YqgX is a probable metallo-hydrolase from Bacillus subtilis. The site considered here comprised its N-terminal strand, an adjacent helix, and neighbouring segments from the C-terminal half of the chain.

Target sequence: MKWRRMPVGPIQANAYFLISDDQCLIFDPGGEGHKINQYIKEKGLTPLAILLTHAHFDHIGALDEVREKWDIPVYLHQNEKNWLADASLNGSGMLRGIEVTAKPADHLIEGDGELNIGPFHLETLFTPGHSPGSVSYYVKDADLVISGDVLFQGGIGRTDLIGGNQETLLTSIHEKLLTLPEHTLVLSGHGPETDVLTEQDQNPFLNGFSL

The starting design was a 70-residue minibinder: MSDEEAERIVREFRELLERGPLTEEEIREFFRRRGIKYNQVPPDLVRVYPNAEGPGSEFVEAYIVKLPRR

Structure prediction before any mutation:
Amino acid sequence: MKWRRMPVGPIQANAYFLISDDQCLIFDPGGEGHKINQYIKEKGLTPLAILLTHAHFDHIGALDEVREKWDIPVYLHQNEKNWLADASLNGSGMLRGIEVTAKPADHLIEGDGELNIGPFHLETLFTPGHSPGSVSYYVKDADLVISGDVLFQGGIGRTDLIGGNQETLLTSIHEKLLTLPEHTLVLSGHGPETDVLTEQDQNPFLNGFSL
Amino acid sequence: MSDEEAERIVREFRELLERGPLTEEEIREFFRRRGIKYNQVPPDLVRVYPNAEGPGSEFVEAYIVKLPRR
């Protein structure tokens, strides 16, 4: 199994690929859909699904371009089901006149659970606080979690946008991410990867959870 | 390095593991000789980073290799 990070779009949101043989999952196709589609074609990959961590504009910007090219289903948490079509909720209506909308998801995630797609065995972790429907995807077989904008190297997601809440975010991190095995790789929605142990020991936002 | 070379090296490593368990030193020497960054993740994973180099060096991809249990 292999993973790849591809920073995309004007604010460099991380799209991720999880690859097993010639099959892949695509996470957060946030922009540059031509670049995403060209990568899949050049590597001879068969994409099986698109999995969204959350429906902010910078994570969905190429959603329809990618889903239509490959005719694959889209997964999103039910709390953000209406955000794909609503530029105000997804935050695109407020930024530089860029409006981003997408068609509805094919499958709605309801909370923590198992998600099996082809050779990929994931656990969905409900991790709200950055957004009301943020999901982290834990891949035990790969010892990684794709966390979107929940936990960063030395930081946490912002909580001042629509549906954001800091106490909720800190609870999600402590209960869902910091409880994973210490060496679990954290593949964040922006910037470099980190791991659970490093953030437990060094993240200034997690020291003395002061709720 | 090229994606083809990276895949070949990772395949060679997997083939060695099929012949029997490798020691920590044997794993270190395999990747050292090839100039490839790796780390071992307890209890049984190796992450291989064939392109971890250069200015703003961030690991943009990794191969995940499961070590066989004894």

Its third strand paired with target M1, W3 and R5 through backbone hydrogen bonds, while its second strand lay against target D143, H183 and L185. Each mutant was made from the template, meaning the best design at that point. All structures and effects on binding were computed rather than measured, and may be mistaken.

## L45G, R47Y, A62N and I64P

Binder L45 rested against target D143, and R47 engaged target D143, H183 and L185. Binder A62 and I64 paired with target W3 and M1, respectively. Replacing all four produced a large predicted loss, with no reliable binding arrangement. Proline lacks a backbone hydrogen-bond donor and may have disrupted strand pairing, although no single mutation could be blamed.

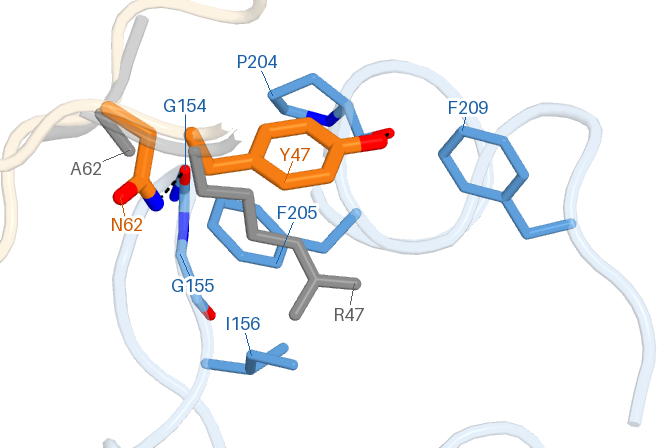
R47Y and A62N with target G154, I156, F205 and F209, the old binder overlaid on the new pose; old side chains are gray, new ones orange and target residues blue. Only one of the repeated predictions is pictured each time, with dashes for its possible hydrogen bonds; the text counts only contacts that most of the models share.

## E58G

The binder's loop residue E58 only grazed target R5. With glycine there, the design was predicted to bind more weakly. The G58 backbone hydrogen-bonded to target R5, but packing was lost between binder P42 and target H183, and between binder E61 and target R4. These losses may have outweighed the new contacts.

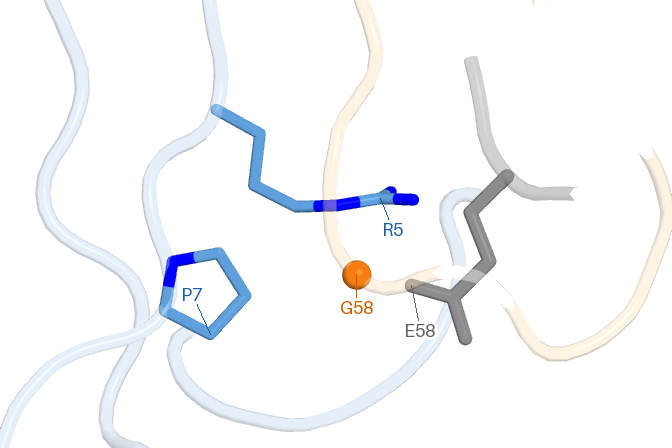
E58G with target R5 and P7, the old binder overlaid on the new pose.

## R33E, G54D, F59Y and V60D

Binder R33 and G54 had no lasting contacts, F59 brushed target R5, and V60 paired with that residue's backbone. The mutant came out about level in the prediction and was not retained. Y59 lay against target R4, while D60 kept the pairing and formed a salt bridge with target R5. Repulsion from nearby target E193 may have offset this attraction.

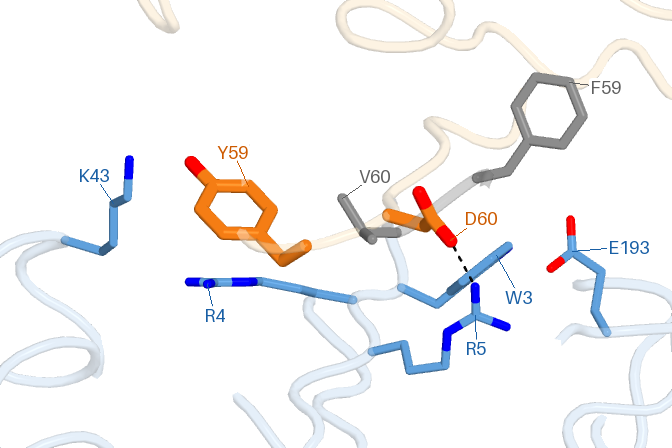
V60D and F59Y with target W3, R4, R5, K43 and E193.

## V60D

This mutation alone replaced the valine paired with target R5, and predicted binding was essentially unchanged. Aspartate again preserved the backbone bond and added a salt bridge to target R5. The charge pair perhaps only repaid the cost of displacing water.

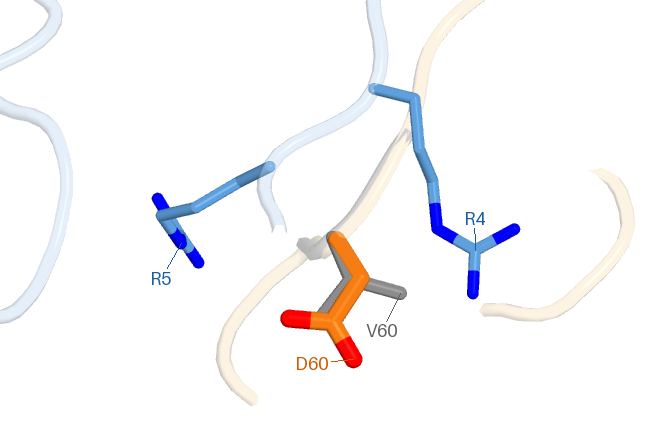
V60D with target R4 and R5.

## R47Y, N51D and A62T

Binder R47 hydrogen-bonded to the backbones of target D143 and H183 and formed a salt bridge with D143. N51 had no regular partner, and A62 paired with and packed against target W3. The mutant fell far behind in the prediction and could not be placed with confidence. Tyrosine cannot reproduce arginine's charge or multiple hydrogen bonds, making R47Y a plausible cause, though threonine might also have crowded target W3.

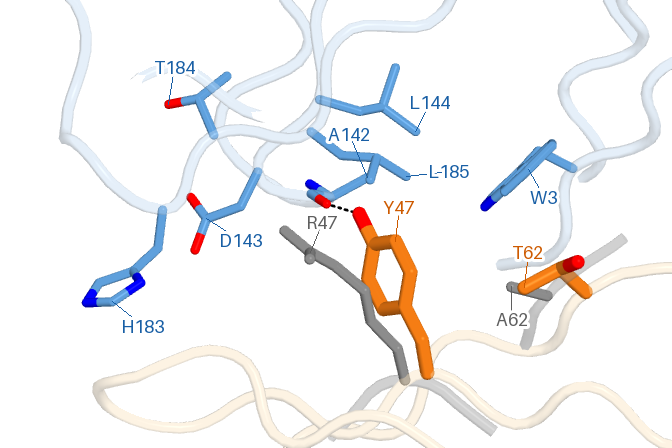
R47Y and A62T with target W3, D143, H183 and L185.

## R47T, V60Y and Y63D

In the template, R47 linked target D143 and H183, V60 paired with target R5, and Y63 lay along target K2. These mutations were expected to reduce affinity greatly, and no dependable pose emerged. Their effects were inseparable, but another collapse upon replacing binder R47 suggested that it served as an anchor.

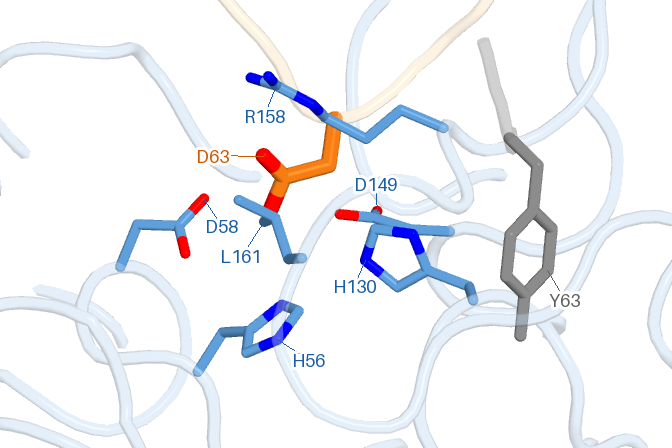
Y63D with target H56, D58, H130, D149, R158 and L161, the old binder overlaid on the new pose.

## Y63E

Here only the tyrosine beside target K2 was replaced. The mutant was predicted to bind much more weakly. E63 still touched target K2 but formed no salt bridge with it, and binder P42 lost contact with target H183. The aromatic ring may have supported the lysine or the binder's own fold, although the contacts did not explain the size of the loss.

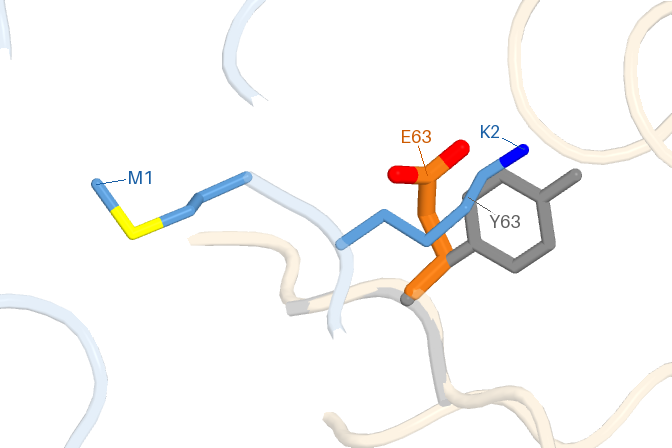
Y63E with target M1 and K2.

## Y38R, N39V and K66R

Neither Y38 and N39 in the binder's first strand nor K66 in its third touched the target consistently. The triple mutant came out ahead in the prediction and became the template. R38 formed a salt bridge with target E193, R66 brushed target K140 and D141, and V39 had no steady partner. Binder Y49 now met target W3, and P43 took over from V41 against target H183. The new salt bridge was a likely contributor, but was never tested in isolation.

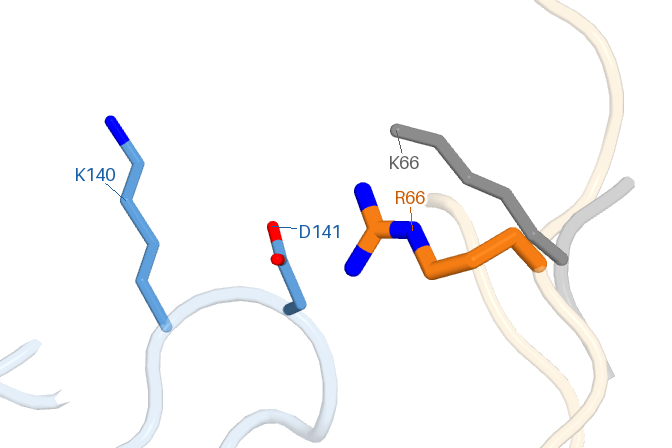
K66R with target K140 and D141.

## E58G revisited

In this template, E58 lightly touched target R5 and P7. Glycine now gave a slight predicted gain and was carried forward. Its backbone again bonded to target R5, while binder E61 lost a salt bridge with target K2. The earlier packing losses did not recur, suggesting that the value of a flexible loop depended on the surrounding interface.

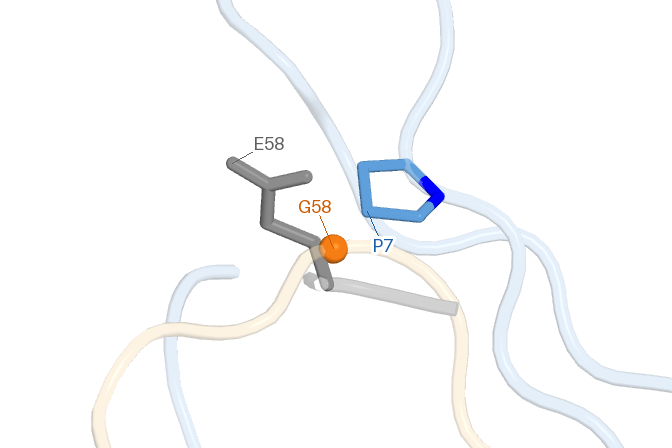
E58G with target P7.

## V60D revisited

Binder V60 now packed against target W3 and R5 in addition to its backbone pairing. Aspartate made little difference to predicted affinity, so valine stayed. D60 formed its salt bridge with target R5 but approached the like charge of target E193, and binder G58 lost its hydrogen bond. The gains and losses apparently cancelled.

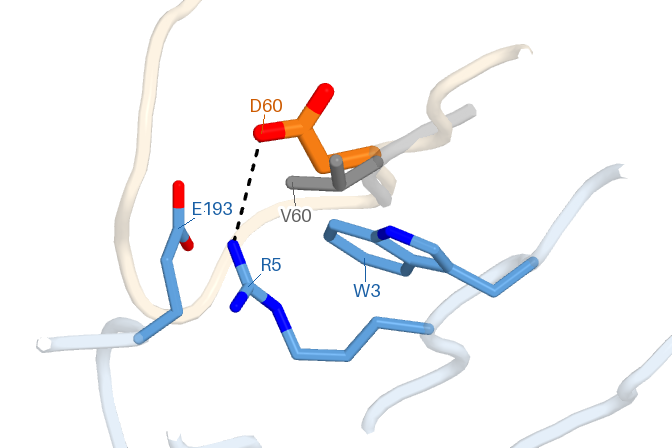
V60D with target W3, R5 and E193.

## T23D, V60H and I64L

Binder T23 had no stable contact, V60 touched target W3 and R5, and I64 sat against target W3 and A142. The combination was expected to reduce affinity. Strand pairing survived and L64 added packing against target M1, but H60 packed against target P7 instead of its former partners. Binder E7, R38 and Y49 lost their contacts with target K2, E193 and W3, respectively, which may have accounted for the decline.

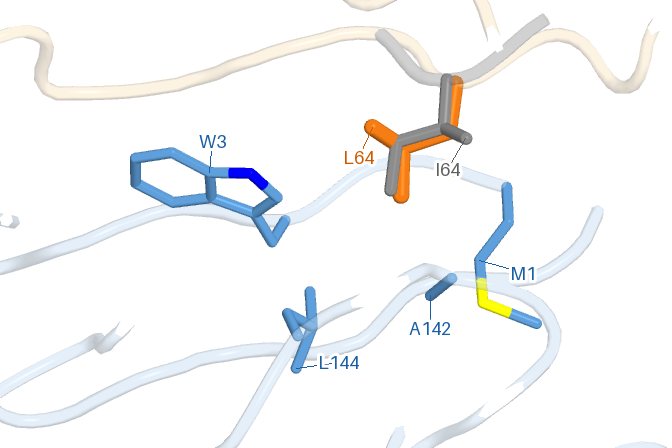
I64L with target M1, W3, A142 and L144.

## G58Q

The template's G58 bonded through its backbone to target R5. Glutamine was predicted to bind about equally well and was not adopted. Q58 only skimmed target R5, P7 and Q12, while binder E61 regained its salt bridge with target K2, possibly compensating for the lost hydrogen bond.

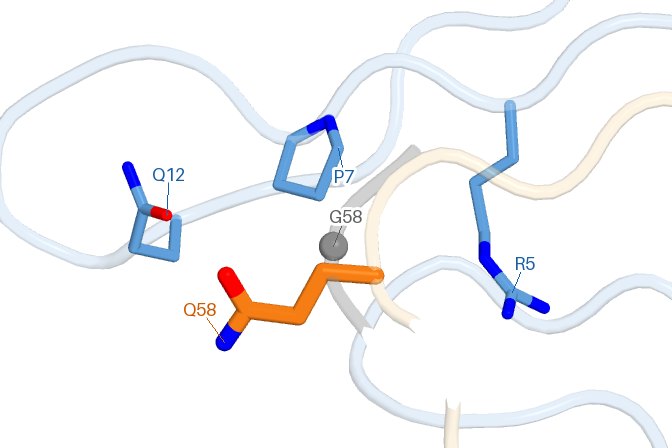
G58Q with target R5, P7 and Q12.

## R14E, L45H, S57D and A62S

Binder R14 and S57 made marginal contact with target M1 and R5, respectively; L45 covered target A142 and D143, and A62 met target W3. The result was a predicted loss. E14 had no consistent partner, whereas H45 hydrogen-bonded to target D141, D57 to target R5, and S62 to target W3 and R4. Added polar bonds may have been a poor exchange for nonpolar side chains at binder positions 45 and 62.

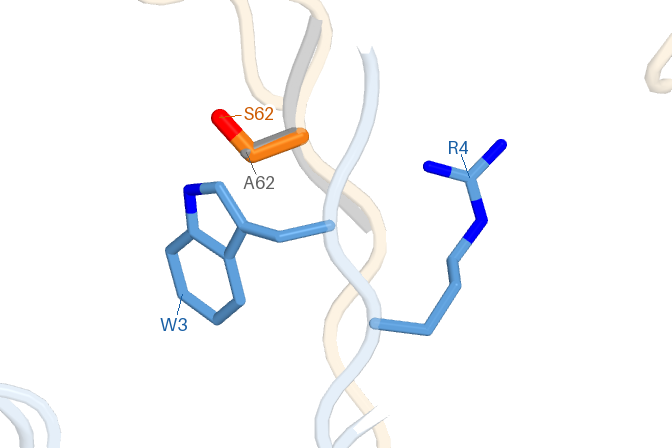
A62S with target W3 and R4.

## I64F

Binder I64 paired with target M1 and nestled against target W3 and A142. Phenylalanine left the design far behind in the prediction. The ring reached target L144 as well, but binder R38, P43 and R47 lost contact with target E193, H183 and L185, respectively. Its bulk probably shifted the binder away from these contacts.

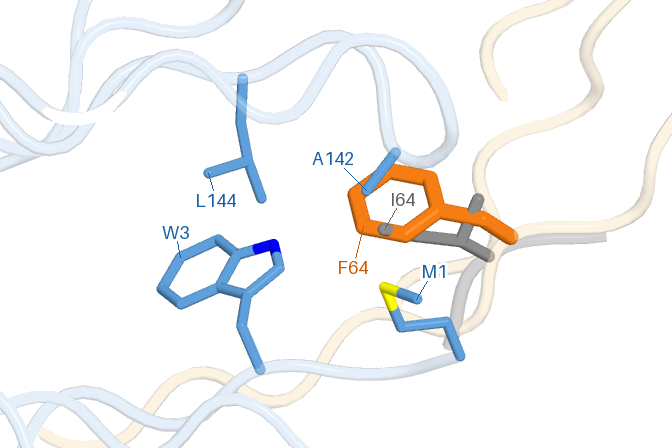
I64F with target M1, W3, A142 and L144.

## D3E, T23D, Q40H and F59V

Binder D3 formed a salt bridge with target K43, T23 had no partner, Q40 grazed target L185, and F59 leaned on target M6. This mutant was predicted to bind slightly more tightly and became the template. E3 bridged to both target K2 and K43, and binder E61 recovered its salt bridge with target K2. D23 and H40 made no lasting contacts, and V59 only brushed target R4 to P7. Glutamate's longer reach may have helped, although its contribution was not isolated.

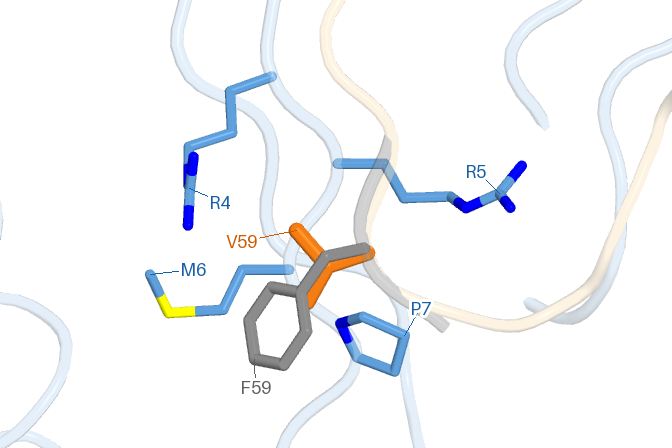
F59V with target R4, R5, M6 and P7.

## S57Y, G58E, V59I and V60S

Binder S57 touched target G191, G58 bonded to target R5, V59 skimmed the target's N-terminal strand, and V60 engaged target W3 and R5. Changing the whole stretch brought a large predicted loss and left the pose uncertain. A bulky tyrosine and the loss of a strand-favouring valine may have disturbed the entry into the binder's third strand, but there were no reliable contacts to confirm this.

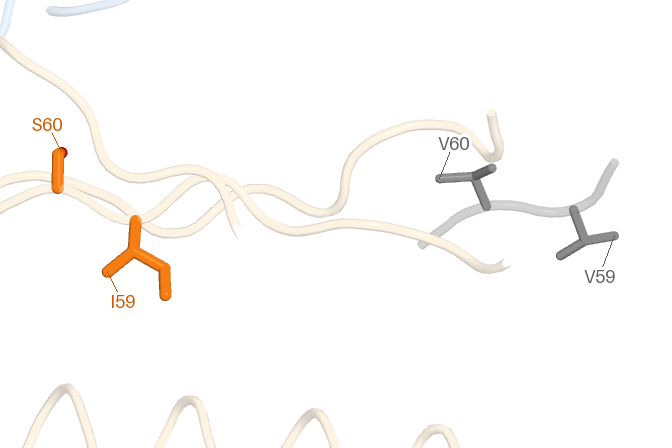
V60S and V59I, with the old binder overlaid on the new pose.

## The resulting design and its interface

The best design carried D3E, T23D, Y38R, N39V, Q40H, E58G, F59V and K66R. It was predicted to bind much more tightly than the starting design, through a confidently modelled interface.

Final sequence: MSEEEAERIVREFRELLERGPLDEEEIREFFRRRGIKRVHVPPDLVRVYPNAEGPGSGVVEAYIVRLPRR

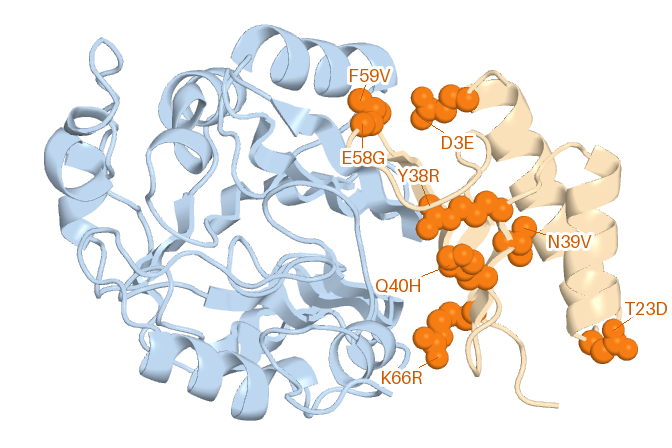
The final complex, with the target pale blue, the binder pale orange and side chains that differ from the start as orange spheres.

The predictions favoured a binder strand paired with target M1, W3 and R5, presenting modest nonpolar side chains at positions 62 and 64 and tyrosine at 63 beside target K2. Binder position 60 accepted valine or aspartate. On the binder's second strand, they favoured leucine at 45 against target D143, tyrosine at 49 against target W3, and arginine at 47 bonded to the backbones of target D143 and H183. Every mutant lacking that arginine lost its pose, although each carried other mutations.

Around this core, the favoured design matched charges: binder E3, E7 and E61 faced the basic patch of target K2, R4 and K43, and binder R38 met target E193. Glycine at binder position 58 helped only in context. The predictions argued against phenylalanine at 64, an acidic residue at 63 and, less directly, replacing R47 or trading the packing at 45 and 62 for polar contacts.